Client: What is the target, and where does the binder sit?

Consultant: It is 50S ribosomal protein L24 from an unclassified Gemmatimonadota bacterium, possibly just one domain of it. The binder, a nanobody, covers a patch of helix, strands and loops rich in arginine and histidine. All structures and outcomes here come from computation, not experiment.

Client: The target sequence is: MADIGWARSRGNRAEGQGLRRGAWYRVVENPQKDYVVLDVHHVEIRIPKGDVEIRSERPNAWSVVREPHLVCPGCHARTVIPEGRKDAKCHECGRTYAIDWKDSG

The starting nanobody, numbered sequentially along its chain, is: QVQLQESGGGLVQAGGSLRLSCAGSGRFSEVKENAWFRQAPGKEREFVSSIEVGDGYIVYRDSVKGRFTIARDNAANAVYLQMNSLKPEDTAVYYCAARLGGGSSYYWGQGTQVTVSS

Backbone model:
């Protein structure tokens, strides 16, 4: 199936809806209304559009969360990675991604 | 595979308390996140609370914050939801959920009914 897009919580705004801060979730529906529907571990959840940012392509780099943690773009694993690294292998999914130290979730 | 079994649901008056339990088996020791969801008749399933196993990070739905407490007992392979100051809008089937890793789906229990009368 073609992906409609990918969404991530704007900071902690969608944490109370079950989104991990910094993690990207596949968009299932993006109607012309004030919400989107996301696939959160195979649970479809309606989220106000103002609480998420949306991108058309799947993100492919680690992003920084407010704490000293990074979140894997592929599997949502949260871990601490030493500052200054350019890439890292995810201990959960085994894939290597670049680290975007400027991308704060 | 992870198996989950909820218990502790029932009928309670508004203002009352209930403690839900979720017994885990199978690959429960490998779970990375436990969560509680709930679903009222005619409504979408909604997130209630979660706990990260590794660092103990806890999240609550805003409407239950301060009233509900999630806890995990690693030795007992169990997760709990203490529900205080219950309101009629908390009436729902409550589901225990667990996932093994970042990208994995949740495993679900069968649910336990909580009914809060006014």
């Amino acid at each position: 199936m073609a992906d409609i897009g990918w969404a991530r919580s704007r900071g902690n705004r969608a944490e109370g809806q079950g989104l991990r801060r910094g993690a990207w979730y596949r968009v299932v529906e993006n109607p012309q209304k004030d919400y989107v529907v996301l696939d959160v571990h195979h649970v479809e959840i309606r989220i106000p559009k103002g609480d998420v940012e949306i991108r058309s392509e799947r993100p492919n780099a680690w992003s920084v969360v407010r704490e000293p943690h990074l979140v894997c773009p592929g599997c949502h694993a949260r871990t601490v990675i030493p500052e200054g690294r350019k890439d890292a292998k995810c201990h959960e999914c085994g894939r290597t991604y670049a680290i975007d130290w400027k991308d704060s979730g | 595979q992870v198996q989950l079994q909820e218990s502790g649901g029932g009928l309670v008056q508004a203002g009352g308390s209930l403690r839900l339990s979720c017994a885990g088996s199978g690959r429960f020791s490998e779970v990375k996140e436990n969560a509680w969801f709930r679903q009222a008749p005619g409504k979408e399933r909604e997130f209630v609370s979660s706990i990260e196993v590794g660092d103990g990070y806890i999240v609550y739905r805003d409407s239950v914050k301060g009233r509900f407490t999630i806890a995990r007992d690693n030795a007992a392979n169990a997760v709990y939801l203490q529900m205080n100051s219950l309101k009629p809008e908390d009436t729902a089937v409550y589901y225990c959920a667990a996932r093994l890793g970042g990208g994995s789906s949740y495993y679900w229990g069968q649910g336990t009914q909580v009914t809060v009368s006014s």

How do they meet?

Consultant: In CDR2, binder E52 and D55 form salt bridges with target R20 and R78, while Y57 and V59 touch target E15. CDR3 lies against target H41, H42 and V43. Framework F47 rests on target G16, Q17 and G18, and framework W108 on target V43. Each step mutates the incumbent, the best design so far.

Client: After G54S/R99I, how well does this nanobody bind?

Consultant: Better than before, by prediction, so it becomes the incumbent. In CDR3, R99 hydrogen-bonds to target H41 but puts a positive charge near target R20. Isoleucine keeps the packing on H41 without that repulsion, and binder K32 and E33 gain salt bridges to target E92 and R20. Position 54, in CDR2, makes no lasting contact either way. Charge relief is a plausible cause, though the mutations are not separated.

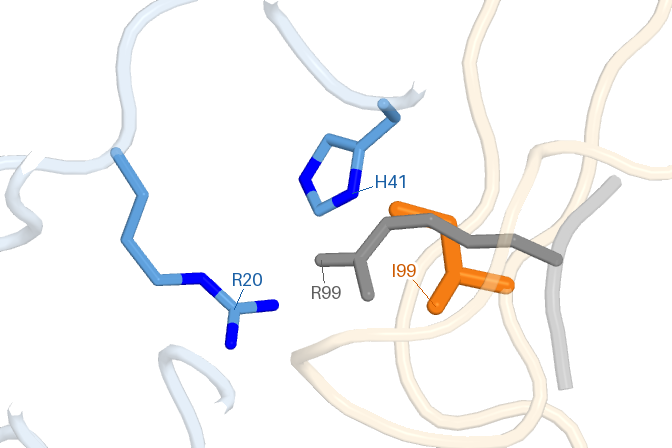
R99I beside target R20 and H41, with the old side chain gray, the new one orange and target residues blue. Dashes in these pictures mark polar contacts in a single prediction; the discussion ignores those that don't recur across predictions.

Client: If S104Q were built, would it beat the incumbent?

Consultant: Probably not; they are predicted to be even, so serine stays. This CDR3 residue hydrogen-bonds to target H41 through its backbone, which either amino acid can do.

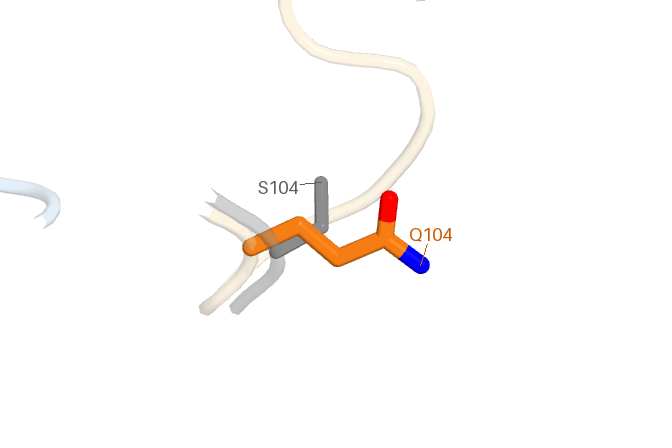
S104Q, with no target residue near enough to be drawn.

Client: Does E52R/Y57F/V59F improve or worsen binding?

Consultant: It is predicted to worsen it greatly, and is dropped. No reliable pose emerges. Among these CDR2 mutations, E52R turns the partner of target R20 into a like charge, Y57F removes the hydroxyl that can bond to target E15, and V59F adds bulk beside E15. I suspect the charge reversal, but any could contribute.

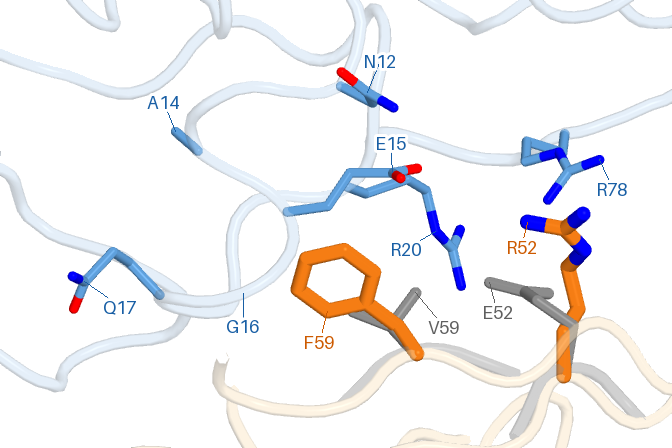
E52R and V59F laid onto the earlier pose, near target E15, R20 and R78.

Client: Does V59Y/I99V/S104Q bind less well than the incumbent?

Consultant: No, it is predicted to bind better, and all three mutations carry forward. Where V59 touches only target E15, tyrosine also reaches R20 and R21 and hydrogen-bonds to the R21 backbone. V99 still packs on target H41, and Q104 keeps its backbone bond. Binder G102 gains backbone bonds to target H41 and C75, while binder Y57 loses its bond to E15. Tyrosine's reach looks useful, but this step cannot apportion credit.

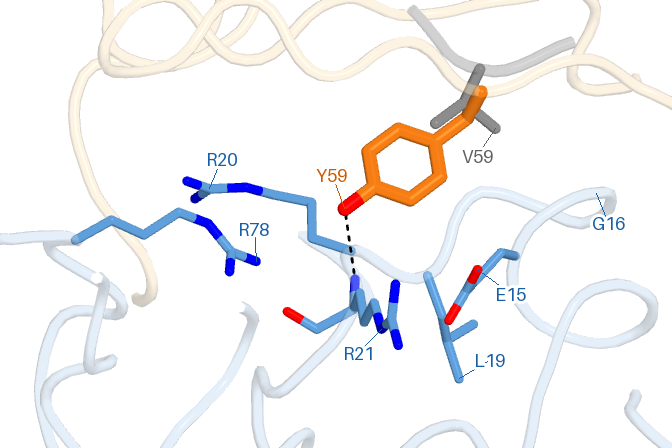
V59Y among target E15, R20 and R21.

Client: How does the binder fare after E33F?

Consultant: Probably far less well, and the model cannot place it with confidence. E33, in CDR1, packs against target R20 and forms a salt bridge with it. Phenylalanine is bulkier and uncharged, so that pairing likely matters. E33 stays.

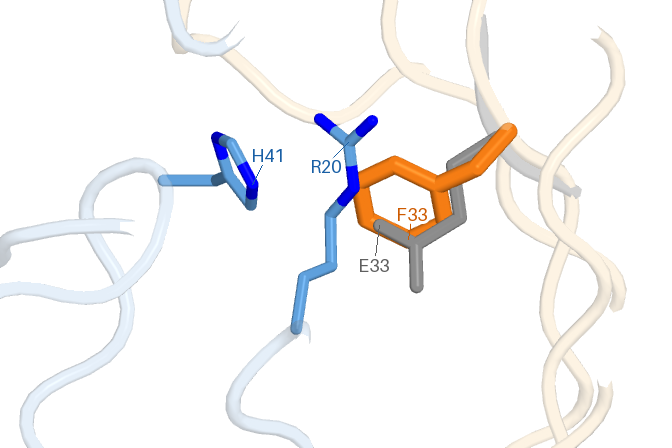
E33F laid onto the earlier pose, beside target R20 and H41.

Client: Would a Y59Q variant outdo the incumbent?

Consultant: Probably not; it is expected to fall far short. Glutamine hydrogen-bonds to the backbone of target E15 and L19, but gives up tyrosine's contacts with R20 and R21. Binder E52 also loses a salt bridge to target R78. New polar bonds apparently cannot replace the ring's packing.

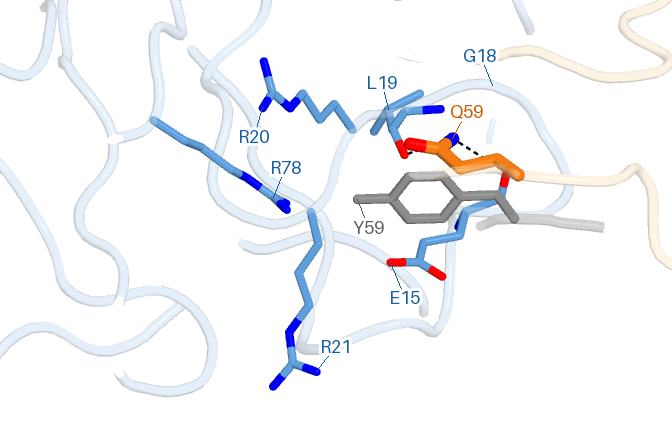
Y59Q with target E15, L19, R20 and R21.

Client: Can you tell me whether K32T helps or hurts?

Consultant: It helps, in the prediction, and becomes the incumbent. In CDR1, K32 has a salt bridge with target E92, whereas threonine only grazes E92 and R20. Binder G102 now bonds to E92 through its backbone, in place of H41 and C75. Perhaps removing the lysine lets CDR3 settle differently, though the contacts do not fully explain the gain.

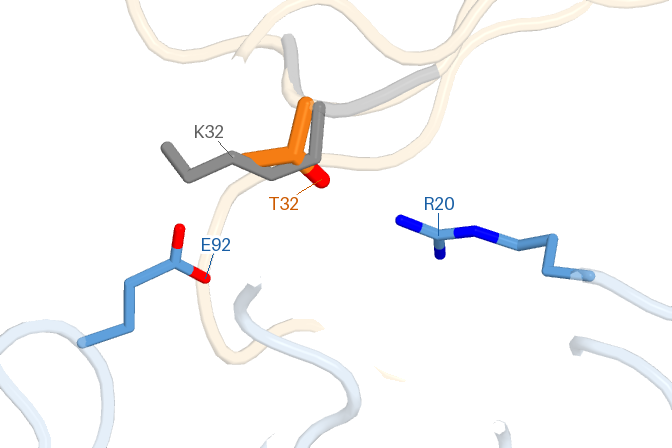
K32T near target R20 and E92.

Client: Is Q104H/Y106N a weaker binder than the incumbent?

Consultant: Yes, much weaker by prediction, with no dependable pose. Both CDR3 residues make backbone bonds to target H41 in the incumbent, and Y106 also packs on H41 and V43. Asparagine offers far less surface for that packing, a likely cost, although the histidine may share the blame.

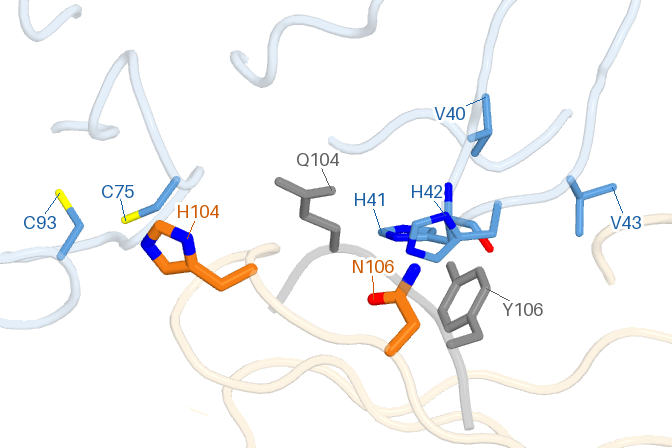
Y106N and Q104H near target H41, H42 and V43.

Client: How well does it bind after V99I?

Consultant: Probably far less well, so valine stays. Both residues pack on target H41, but with isoleucine, binder Y106 loses its backbone bond to H41 and W108 leaves target V43. The extra carbon may displace these neighbours. Isoleucine is part of an earlier gain, but there it replaces arginine, in different surroundings.

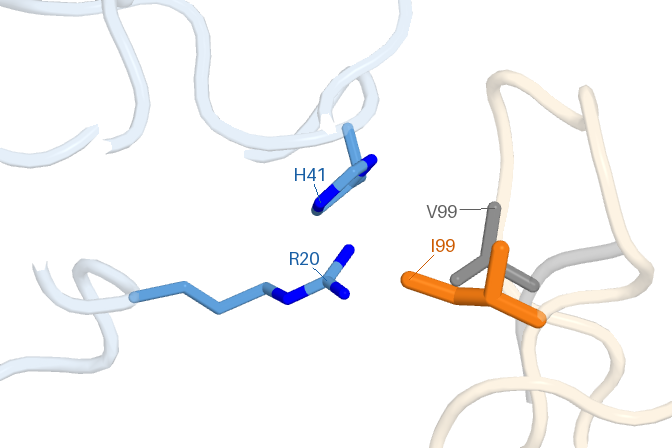
V99I beside target R20 and H41.

Client: Suppose Y59V were made. Would it beat the incumbent?

Consultant: Probably not; the prediction puts it far behind. Valine keeps only target E15, losing the packing on R20 and R21 and the bond to the R21 backbone. Binder Y57 regains its bond to E15, but G102 and W108 lose their holds on target E92 and V43. This lone reversion shows that tyrosine matters in its own right.

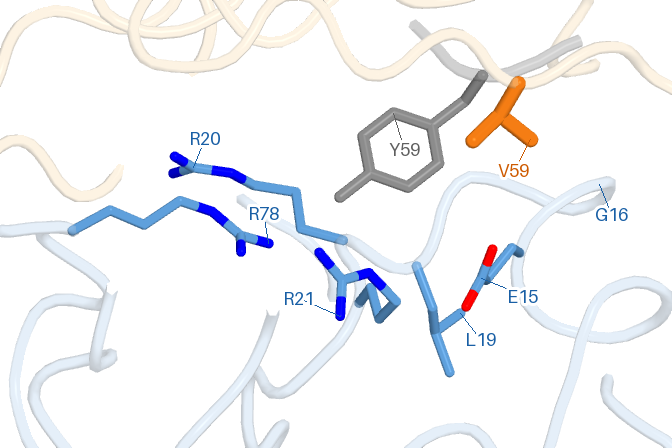
Y59V with target E15, R20 and R21.

Client: Is T32L/Y57R/S105P good or bad for binding?

Consultant: Very bad, according to the model, and it is discarded. Y57 packs on target R66, whereas arginine sets a positive charge near both R66 and R21. Binder D55 switches its salt bridge from target R66 to R78. In CDR3, proline still touches target H42 but loses serine's hydrogen bond, and L32 finds target A77. Repulsion and the missing bond are both plausible causes.

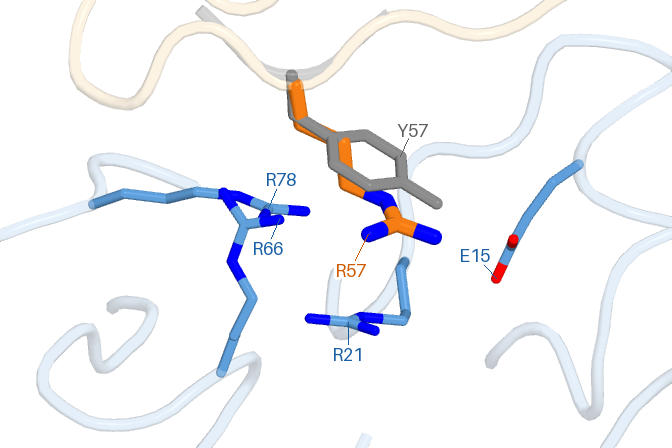
Y57R among target E15, R21, R66 and R78.

Client: Does E33K bind less well than the incumbent?

Consultant: Yes, it is predicted to bind far less well, and yields no trustworthy pose. Lysine puts a positive charge where glutamate pairs with target R20. Together with E33F, this suggests that the position needs its acid.

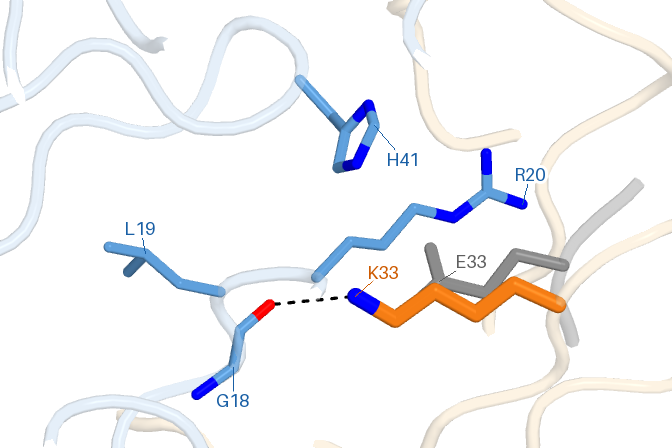
E33K laid onto the earlier pose, near target R20 and H41.

Client: After E52Q/Y59V, how is the binding?

Consultant: Probably far poorer, and its placement is uncertain. E52 bridges target R20 and R78, and glutamine has a similar shape without the charge. But Y59V is already costly alone, so this says little about E52Q itself.

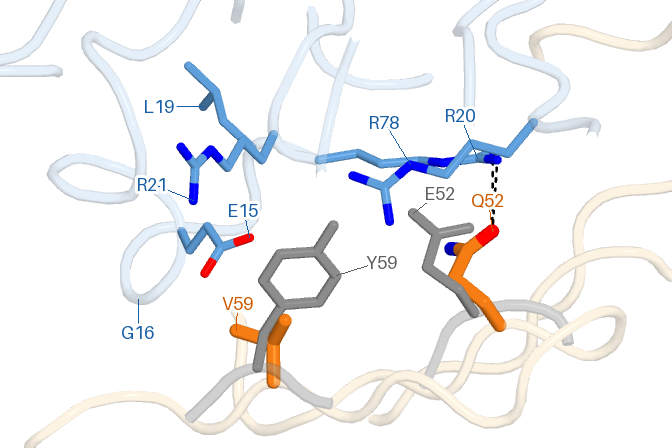
Y59V and E52Q near target E15, R20, R21 and R78.

Client: If built, would Y57L/Y106V overtake the incumbent?

Consultant: Probably not; it is computed to trail badly. L57 still packs on target R66, but binder D55 loses its salt bridge there. V106 touches target H41 and H42, without tyrosine's packing on V43 or its backbone bond to H41, and binder S105 loses its bond to H42. New hydrogen bonds elsewhere do not compensate. Either ring, or both, may be needed.

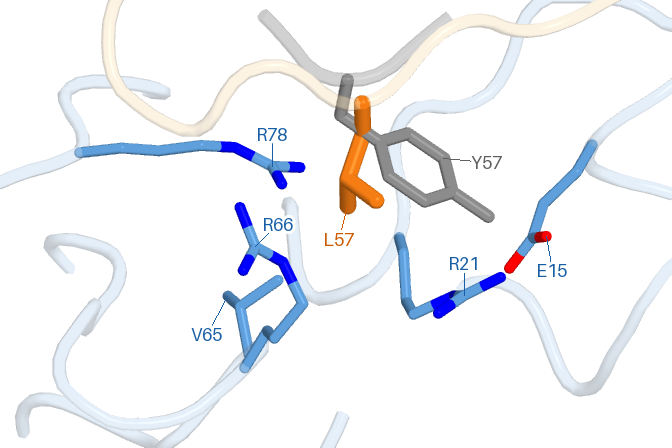
Y57L near target R21, R66 and R78.

Client: Does E52Y/S54W/Q104T strengthen or weaken binding?

Consultant: It is expected to weaken it sharply, and no convincing pose forms. Tyrosine cannot make E52's salt bridges with target R20 and R78, and tryptophan adds bulk where serine only brushes R78. Threonine could in principle keep Q104's backbone bond to target H41, so I suspect the CDR2 pair.

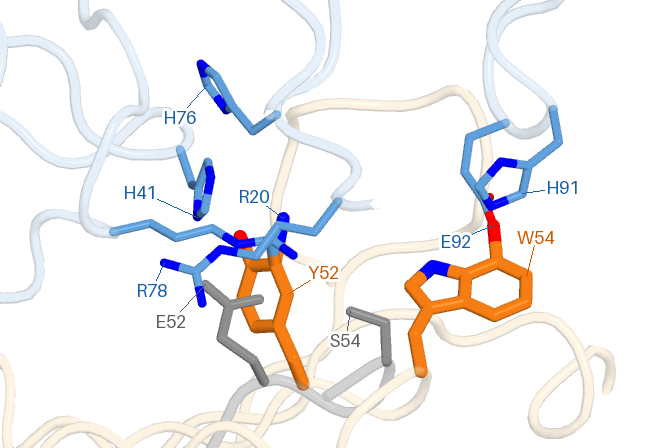
E52Y and S54W near target R20, H76 and R78.

Client: Does E52K alone bind less well than the incumbent?

Consultant: Yes, far less well in the prediction, again without a credible pose. Lysine would face target R20 and R78 with their own charge. Every replacement at 52 removes the acid and fares badly, though only this one is isolated.

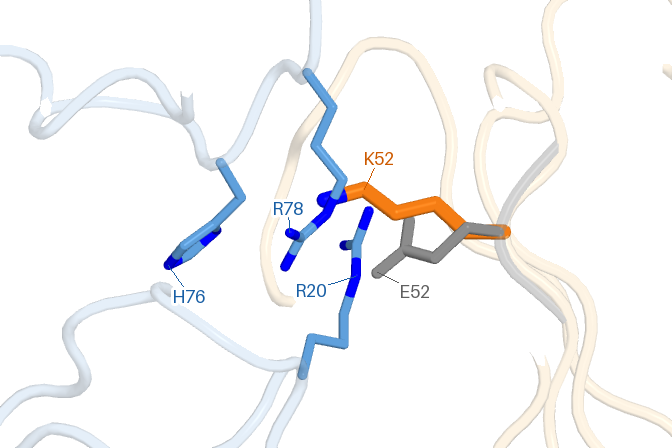
E52K laid onto the earlier pose, beside target R20, H76 and R78.

Client: How well does it bind with S105I?

Consultant: Probably less well, a clear but not drastic loss, so serine stays. Isoleucine packs on target H42 but cannot make serine's hydrogen bond, and binder G102 loses its bond to target E92. As with proline, contact alone seems a poor substitute for the hydroxyl.

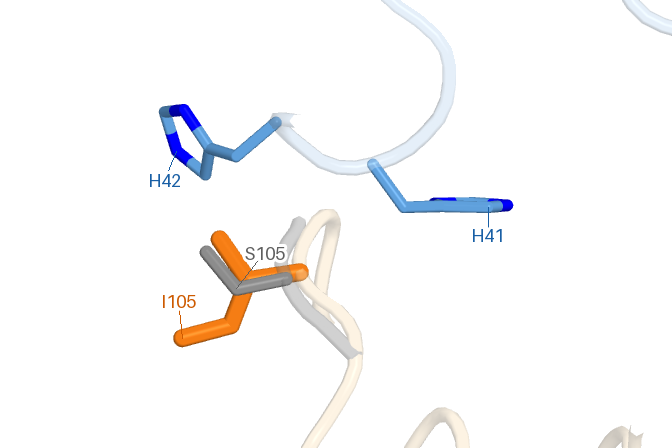
S105I beside target H41 and H42.

Client: Would Y59E beat the incumbent?

Consultant: Probably not; it is predicted to fall far short, with no settled pose. An acid might seem to suit target R20 and R21, but it also neighbours target E15 and lacks tyrosine's ring and reach.

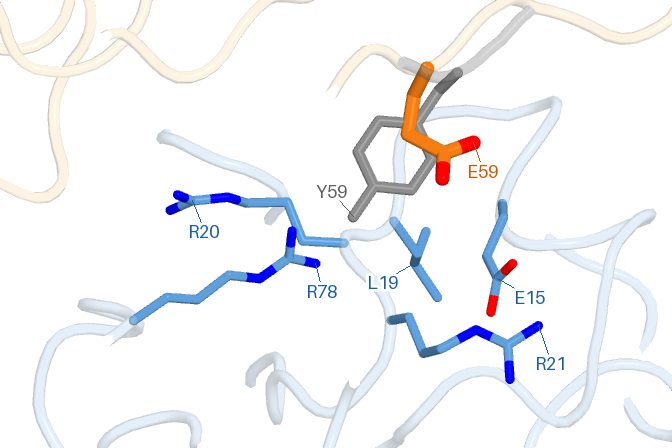
Y59E among target E15, R20 and R21.

Client: Which design comes out best?

Consultant: The one from the K32T step, carrying K32T/G54S/V59Y/R99V/S104Q relative to the start. It is predicted to bind far better than the starting nanobody, with a confidently modelled interface.

Its sequence is: QVQLQESGGGLVQAGGSLRLSCAGSGRFSEVTENAWFRQAPGKEREFVSSIEVSDGYIYYRDSVKGRFTIARDNAANAVYLQMNSLKPEDTAVYYCAAVLGGGQSYYWGQGTQVTVSS

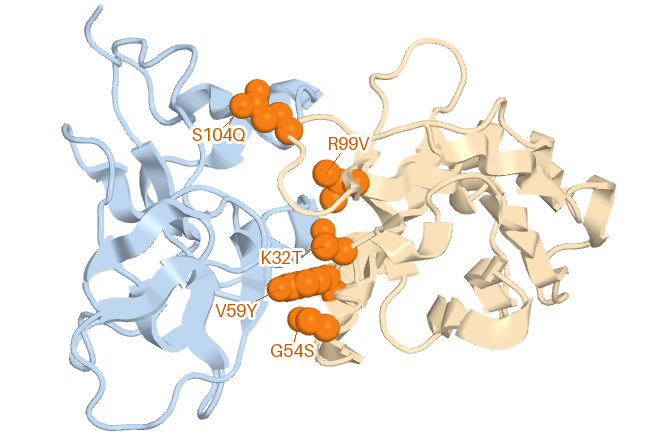
The final complex, with the target pale blue, the binder pale orange and side chains that differ from the start as orange spheres.

Client: What does this target want from a binder?

Consultant: The predictions favor acids facing its arginines: binder E33 and E52 at target R20, with E52 also reaching R78, and D55 at R66. They favor tyrosine at binder 59, spanning target E15, R20 and R21 and bonding to the R21 backbone.

Around target H41, H42 and V43, they favor a compact valine at binder 99, serine's hydroxyl at 105 and, less certainly, tyrosine at 106. Binder Y57 on target R66 also seems worth keeping, although it is never changed alone. Framework F47 and W108 add packing but go untested. Position 104 accepts serine or glutamine, and threonine outperforms lysine at 32 despite the lost salt bridge.

The predictions argue against positive charges near the target's arginines, removing the acids at 33 or 52, shrinking Y59, and enlarging V99 by even one carbon.